Scientist: The target is an HNH endonuclease, with this sequence: MPDVKHCNMCQLDLPFEDFNKWVNGKFGLKPYCRNCTRKRGELEHWGATYEELVEEFGNTCNICGNGEKVVGSKGKTHRLCIDHDHAHCLRGCSECIRGLLCRSCNYQLGVLENRPNWMEKALEYLGASDFGLGES

The starting minibinder is: SDRDILRAQLEILKEAMEFRASLEARGLSRKERIELYQKTGKLMINLQNQIQKLIRGEKPSKSGVRIAAELRAFVEALKAQ

Predicted structure:
Amino acid sequence: MPDVKHCNMCQLDLPFEDFNKWVNGKFGLKPYCRNCTRKRGELEHWGATYEELVEEFGNTCNICGNGEKVVGSKGKTHRLCIDHDHAHCLRGCSECIRGLLCRSCNYQLGVLENRPNWMEKALEYLGASDFGLGES
Amino acid sequence: SDRDILRAQLEILKEAMEFRASLEARGLSRKERIELYQKTGKLMINLQNQIQKLIRGEKPSKSGVRIAAELRAFVEALKAQ
């Protein structure tokens, strides 16, 4: 008999491997499969699943257009980052989503938005402050 | 001079970051905000890369001056709305 557990959210009988472990659950497993658990968390957090966000924003980085060059461990598809306006709320919500970005663009924007003076400080470090770009 | 160009490009980048931070409060539709986030983000990253070259001692490029001018013009036009 194959080792399967019924997922009451998607109504599929799925291999035990598709469920996270949980000592208090039937077979020692969570009640919903990983896919349904992920979708539920995304709905609670963003008001939409990742798949729904891809439908809205596209499946490529909204800044550079890359998205086909997925780099992941053991062939795992790399998802785009859900970008949000941190001035709206810290963790993000359905109201502050700005788009889907590759990891590189997400990182570069983070530097720009969270460290707005870093380039001036780099100039000071490299000895390029001789024309008076000091902080006031 | 090269230093004047670098300072101007840093100022343009800072103005764009301030504008981008204001987008949530402007009463724009979701589609309009997303388009502005995408357009300004692309220009800002391109300008950041040009400024990094200047910091390393490379000469200013025509593309860097054009990117900076484009970003400033875009931000100024939107602030005027």

Colleague: All structures and binding effects here are computational predictions, with no experimental measurements behind them.

Scientist: What does Gln38His do, in the binder's second helix? The glutamine rests against the target's Asn62 and hydrogen-bonds to it.

Colleague: The substitution is computed to be favorable, and this variant becomes the reference. His38 still lies against Asn62, but its hydrogen bond goes to the backbone of the target's Arg98. A compact, polar ring may hold that bond more steadily than a flexible amide could hold the old one.

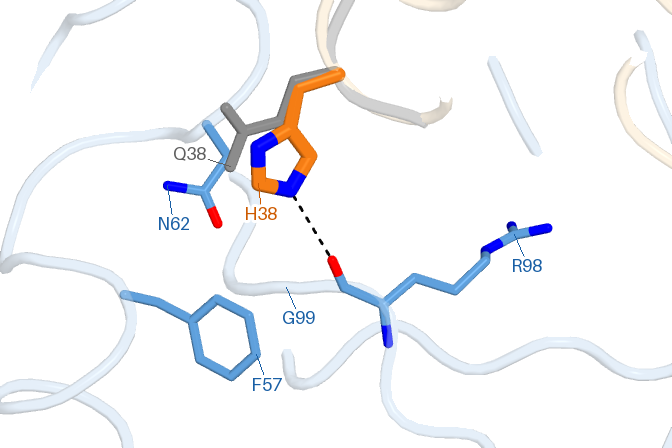
Gln38His beside target residues Phe57, Asn62, Arg98 and Gly99, with the old side chain gray, the new one orange and the target's residues blue. Here and below, any dashes link polar atoms that lie close in one sampled model; the text counts only contacts that most of the models share.

Scientist: Next door in the binder, Tyr37 leans on the target's Arg98. How does Tyr37Trp compare?

Colleague: It is a poorer predicted binder. Tryptophan keeps the Arg98 contact and reaches the target's Leu109, but elsewhere the binder's Gln48 loses touch with Met119, and its Arg3 with Asp130. The larger ring may nudge the binder out of position.

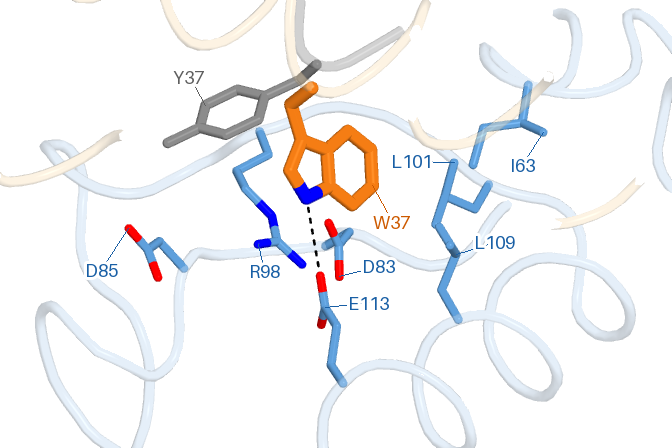
Tyr37Trp with nearby target residues, including Asp85, Arg98 and Leu109.

Scientist: Farther along that helix, Gln52 sits against the target's Trp118. What about Gln52Lys?

Colleague: The predicted effect is neutral, so the reference keeps glutamine. Lysine finds no lasting partner on the target, which suggests that the contact with Trp118 contributes little.

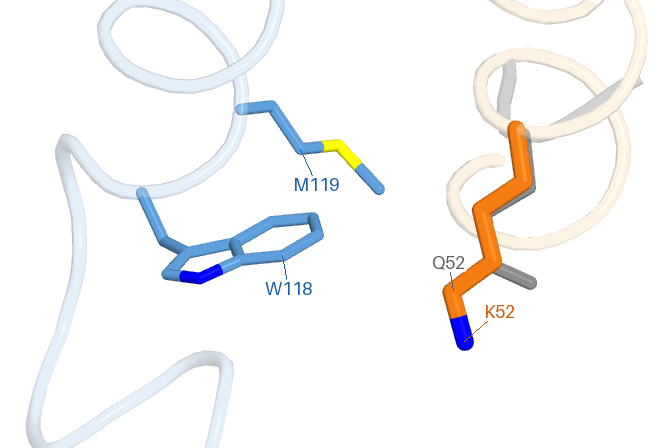
Gln52Lys with the target's Trp118 and Met119.

Scientist: Take His38Phe. The binder's histidine touches Asn62 and bonds to the Arg98 backbone on the target.

Colleague: That variant ranks far lower. No reliable bound arrangement emerges, so there are no new contacts to interpret. Phenylalanine is somewhat larger and its side chain cannot make that hydrogen bond, so it may leave a polar backbone group covered without a partner.

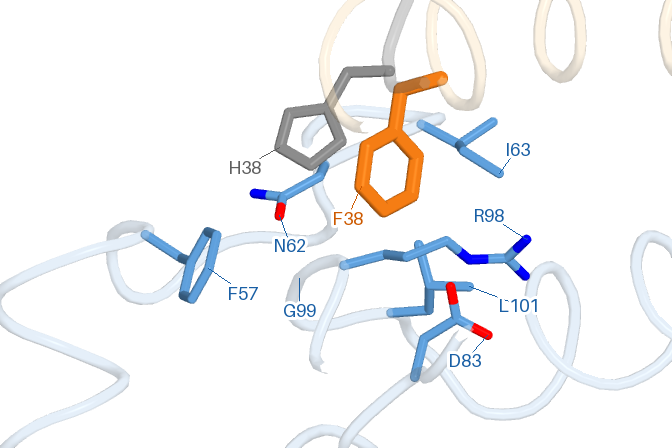
His38Phe among target residues including Phe57, Asn62, Arg98 and Gly99.

Scientist: Gly41, also in the binder's second helix, only grazes the target's Ile63. How does Gly41Ala fare?

Colleague: It ranks about level with the reference and is not kept. The added methyl group meets Ile63, and new hydrogen bonds link the binder's Arg30 to the Ile97 backbone and its Asn49 to Gln108. There seems to be room for alanine, but these extra contacts bring no net predicted gain.

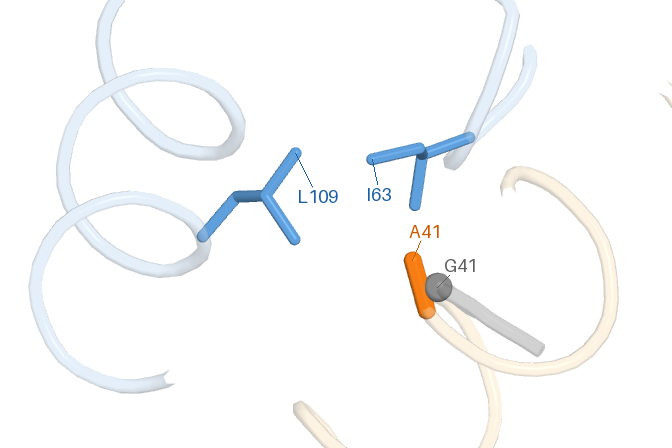
Gly41Ala with the target's Ile63 and Leu109.

Scientist: And His38Trp, again replacing the histidine that meets the target's Asn62 and Arg98 backbone?

Colleague: It is computed to be strongly unfavorable, and the binder's placement is again too uncertain to describe. Tryptophan can donate a hydrogen bond, so having a donor is apparently not enough. With glutamine workable and histidine preferred, the site probably needs both polarity and modest size.

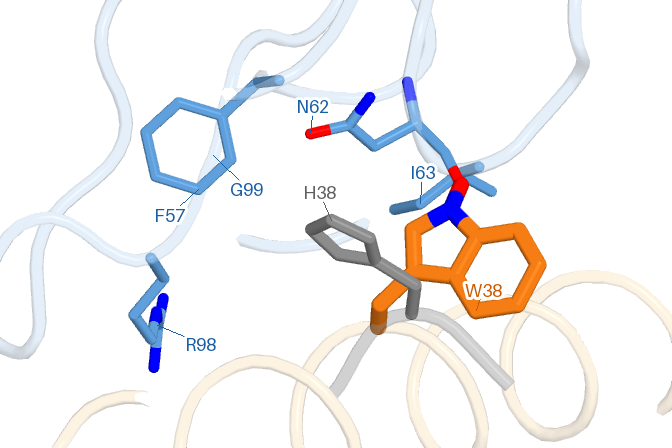
His38Trp among the target's Phe57, Asn62, Ile63, Arg98 and Gly99.

Scientist: Leu23, at the end of the binder's first helix, has no consistent contact with the target. Does Leu23Ala matter?

Colleague: Predicted binding is essentially unchanged, and leucine stays. Alanine does not engage the target either, as expected for a position away from the interface. The binder's Glu24 no longer sits as close to the target's Asp85, though without evident benefit.

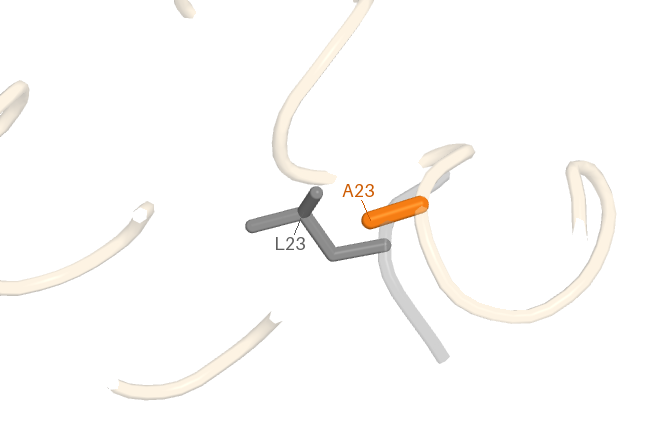
Leu23Ala, with no target residue near enough to be drawn.

Scientist: Glu24 itself is in the loop after that helix, and in the reference it lies near the similarly charged Asp85 of the target. What happens with Glu24Arg?

Colleague: This is a better predicted binder, and it becomes the reference. Arg24 lies along the target's Asp85 and His88 and hydrogen-bonds to the backbone of Glu95. Removing a negative charge from an acidic neighborhood is a likely reason. This variant alone cannot separate that relief from the value of the new contacts.

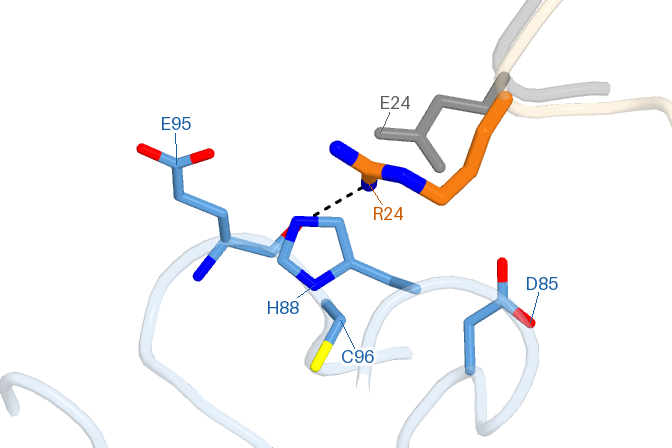
Glu24Arg with the target's Asp85, His88, Glu95 and Cys96.

Scientist: In the binder's first helix, Met17 presses against the target's Leu112 and Pro116. What is the outcome of Met17Ala?

Colleague: The predicted effect is positive, so alanine joins His38 and Arg24 in the reference. Ala17 only brushes the target's Leu112 and Glu113, and the binder's Ile45 loses contact with Ile63. These contacts do not explain the gain. Methionine may have crowded the site, or alanine may help by favoring a helical backbone.

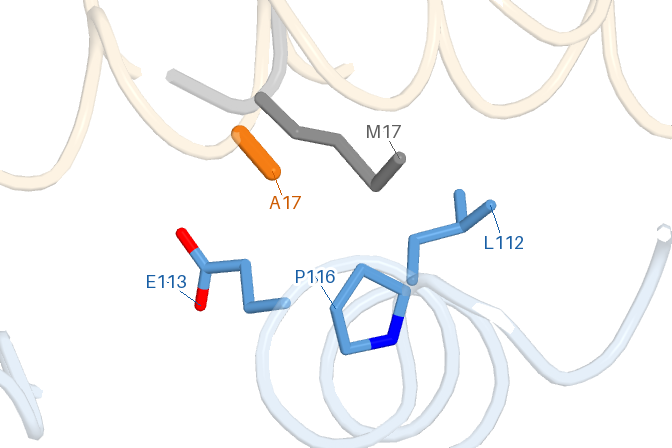
Met17Ala with the target's Leu112, Glu113 and Pro116.

Scientist: One turn along, the binder's Arg20 forms a salt bridge with Glu113, rests on Leu109 and sits near the target's positively charged Arg98. How about Arg20Lys?

Colleague: The variant ranks lower, so arginine stays. Lysine retains the salt bridge and the proximity to Arg98, but lies against Glu113 and no longer on Leu109. Charge alone seems insufficient here. Arginine's longer reach and flat end group may let it pair with the acid while covering the leucine.

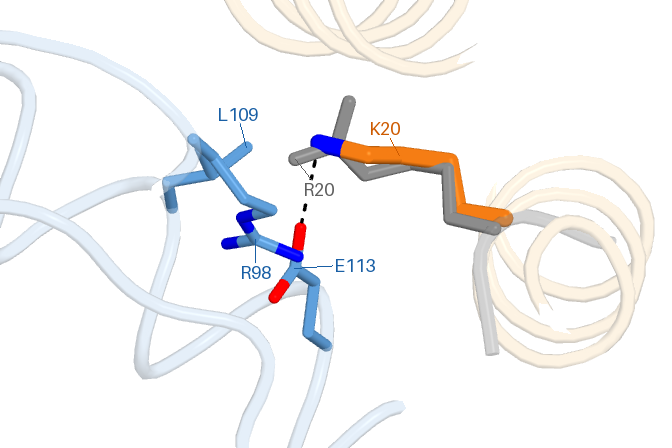
Arg20Lys with the target's Arg98, Leu109 and Glu113.

Scientist: Ile34, in the binder's second helix, contacts the target's Phe57. What does Ile34Phe give?

Colleague: A poorer predicted binder. The ring touches both Phe57 and Arg98, but the binder's Tyr37 loses a hydrogen bond to Asp85, and its His38 switches from the Arg98 backbone to that of Asn62. The extra bulk probably disturbs its neighbors' polar contacts.

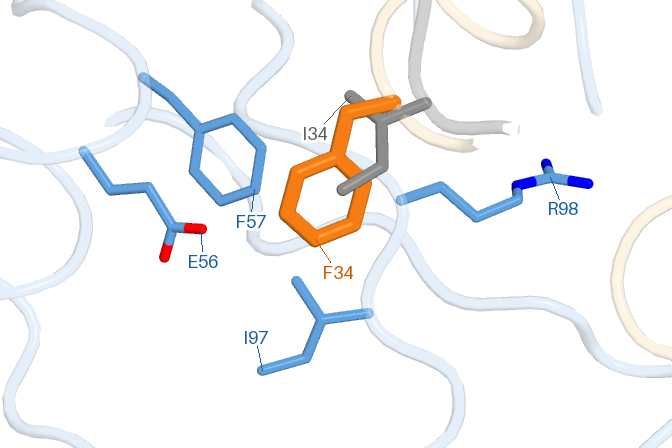
Ile34Phe with the target's Glu56, Phe57, Ile97 and Arg98.

Scientist: Near the binder's N-terminus, Arg3 hydrogen-bonds to the backbone of the target's Phe131. What about Arg3Lys?

Colleague: The predicted effect is negligible, and the reference keeps arginine. Lysine bonds to the backbone of Asp130 instead and lies against Asp130 and Phe131. This loop near the target's C-terminus appears to accommodate either long, basic side chain.

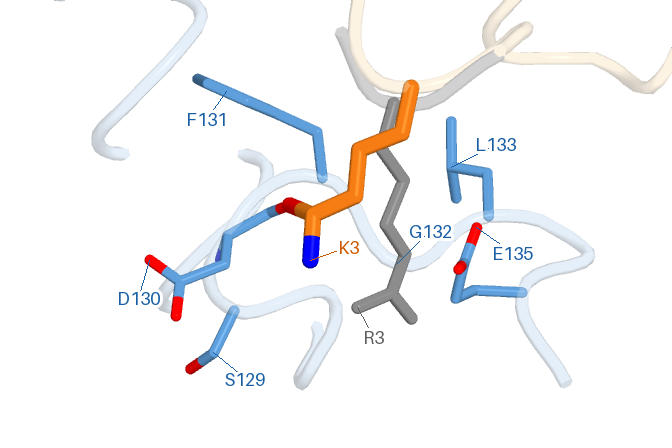
Arg3Lys beside the target's stretch from Ser129 to Leu133, and Glu135.

Scientist: The binder's Tyr37 now hydrogen-bonds to the target's Asp85 as well as leaning on Arg98. How does Tyr37Phe rank?

Colleague: About the same, so tyrosine is retained. Phenylalanine cannot make the hydrogen bond but touches both residues. Elsewhere the binder's Ile45 gains contact with Leu109 while its Arg20 loses it. The hydroxyl looks dispensable, and given the tryptophan result, ring size probably matters more.

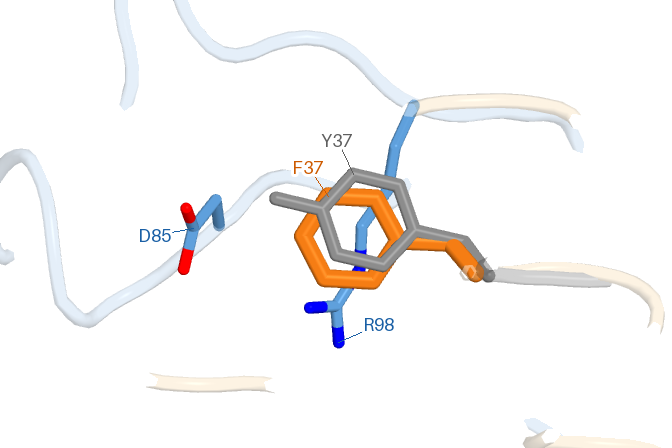
Tyr37Phe with the target's Asp85 and Arg98.

Scientist: Leu54, in the binder's second helix, has no regular partner on the target. Does Leu54Met change anything?

Colleague: It is computed to be neutral and is not carried forward. Methionine stays clear of the target too, so exchanging one hydrophobic side chain for another presumably leaves the interface much as it was.

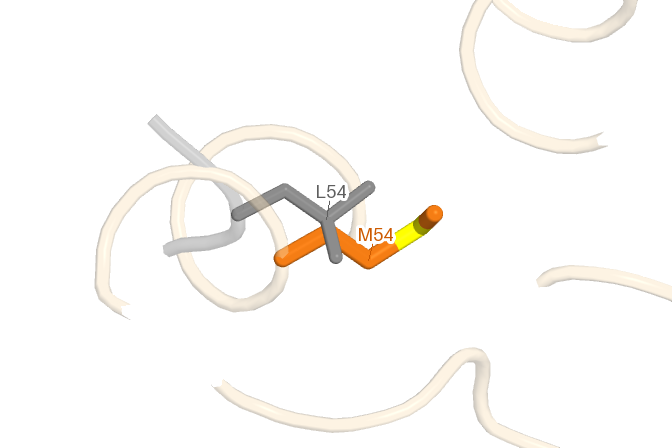
Leu54Met, with no target residue within drawing range.

Scientist: Consider Arg24Gly in the binder's loop. The arginine touches the target's Asp85 and His88 and bonds to the Glu95 backbone.

Colleague: The two rank about equally, and arginine remains in the reference. Glycine gives up those contacts, while the binder's Tyr37 settles against Asp85 and its Ile45 against Ile63. This suggests that the earlier predicted gain came mainly from removing glutamate, with arginine's own contacts adding little.

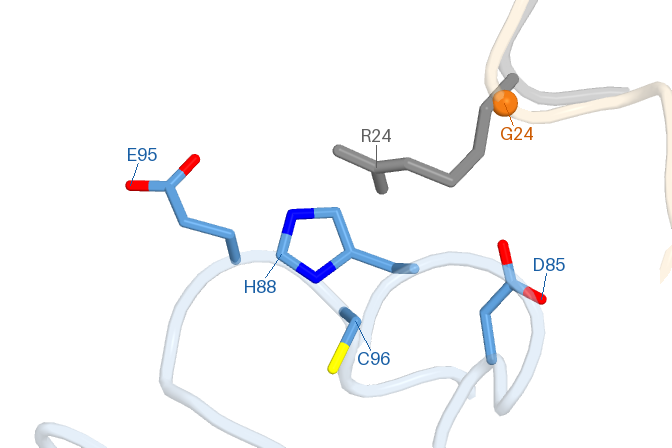
Arg24Gly with the target's Asp85, His88, Glu95 and Cys96.

Scientist: Leu13, in the binder's first helix, lies against the target's Leu112. What is predicted for Leu13Asp?

Colleague: The effect is negative, so leucine stays. Aspartate hardly reaches Leu112. It likely gives up useful hydrophobic contact while putting a charge beside a nonpolar surface, and it is also less suited to a helix.

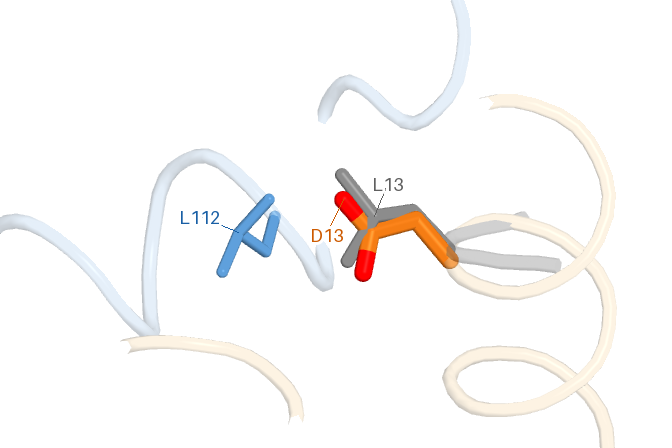
Leu13Asp with the target's Leu112.

Scientist: Which design comes out best overall?

Colleague: The one carrying Met17Ala/Glu24Arg/Gln38His. It is a far better predicted binder than the starting design, and its interface is modelled with confidence. Its sequence is: SDRDILRAQLEILKEAAEFRASLRARGLSRKERIELYHKTGKLMINLQNQIQKLIRGEKPSKSGVRIAAELRAFVEALKAQ

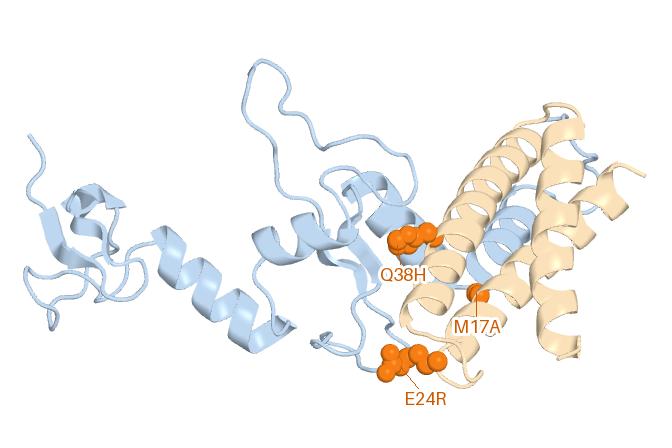
The whole final complex, with the target pale blue, the binder pale orange and the side chains that differ from the start shown as orange spheres.

Scientist: So what does this target want from a binder?

Colleague: The predictions favor hydrophobic cover for the target's helices. The binder's Leu13, Met44 and Gln48 meet Leu112, its Leu10, Ile51 and Ile55 cover Met119 and Leu123, and its Ile45 meets Cys105 and Gln108. Of these positions only 13 is tested, and it prefers leucine to aspartate. Nearby, position 17 does better with a small side chain.

Around the target's Arg98, fit appears to be strict. The predictions favor histidine at binder position 38 to bond with the backbone, tyrosine or phenylalanine at 37, and isoleucine at 34 against Phe57. Arginine is preferred to lysine at 20, where it pairs with Glu113. The binder's Lys14 and Arg30 also form modelled salt bridges, with Glu120 and Glu56, though their importance is untested. Positions 3, 23, 41, 52 and 54 tolerate the substitutions tried.

The predictions argue against an acid at binder position 24, where arginine and glycine serve equally, and against aspartate at 13. They also disfavor phenylalanine at 34, tryptophan at 37 and, most strongly, either of those rings at 38.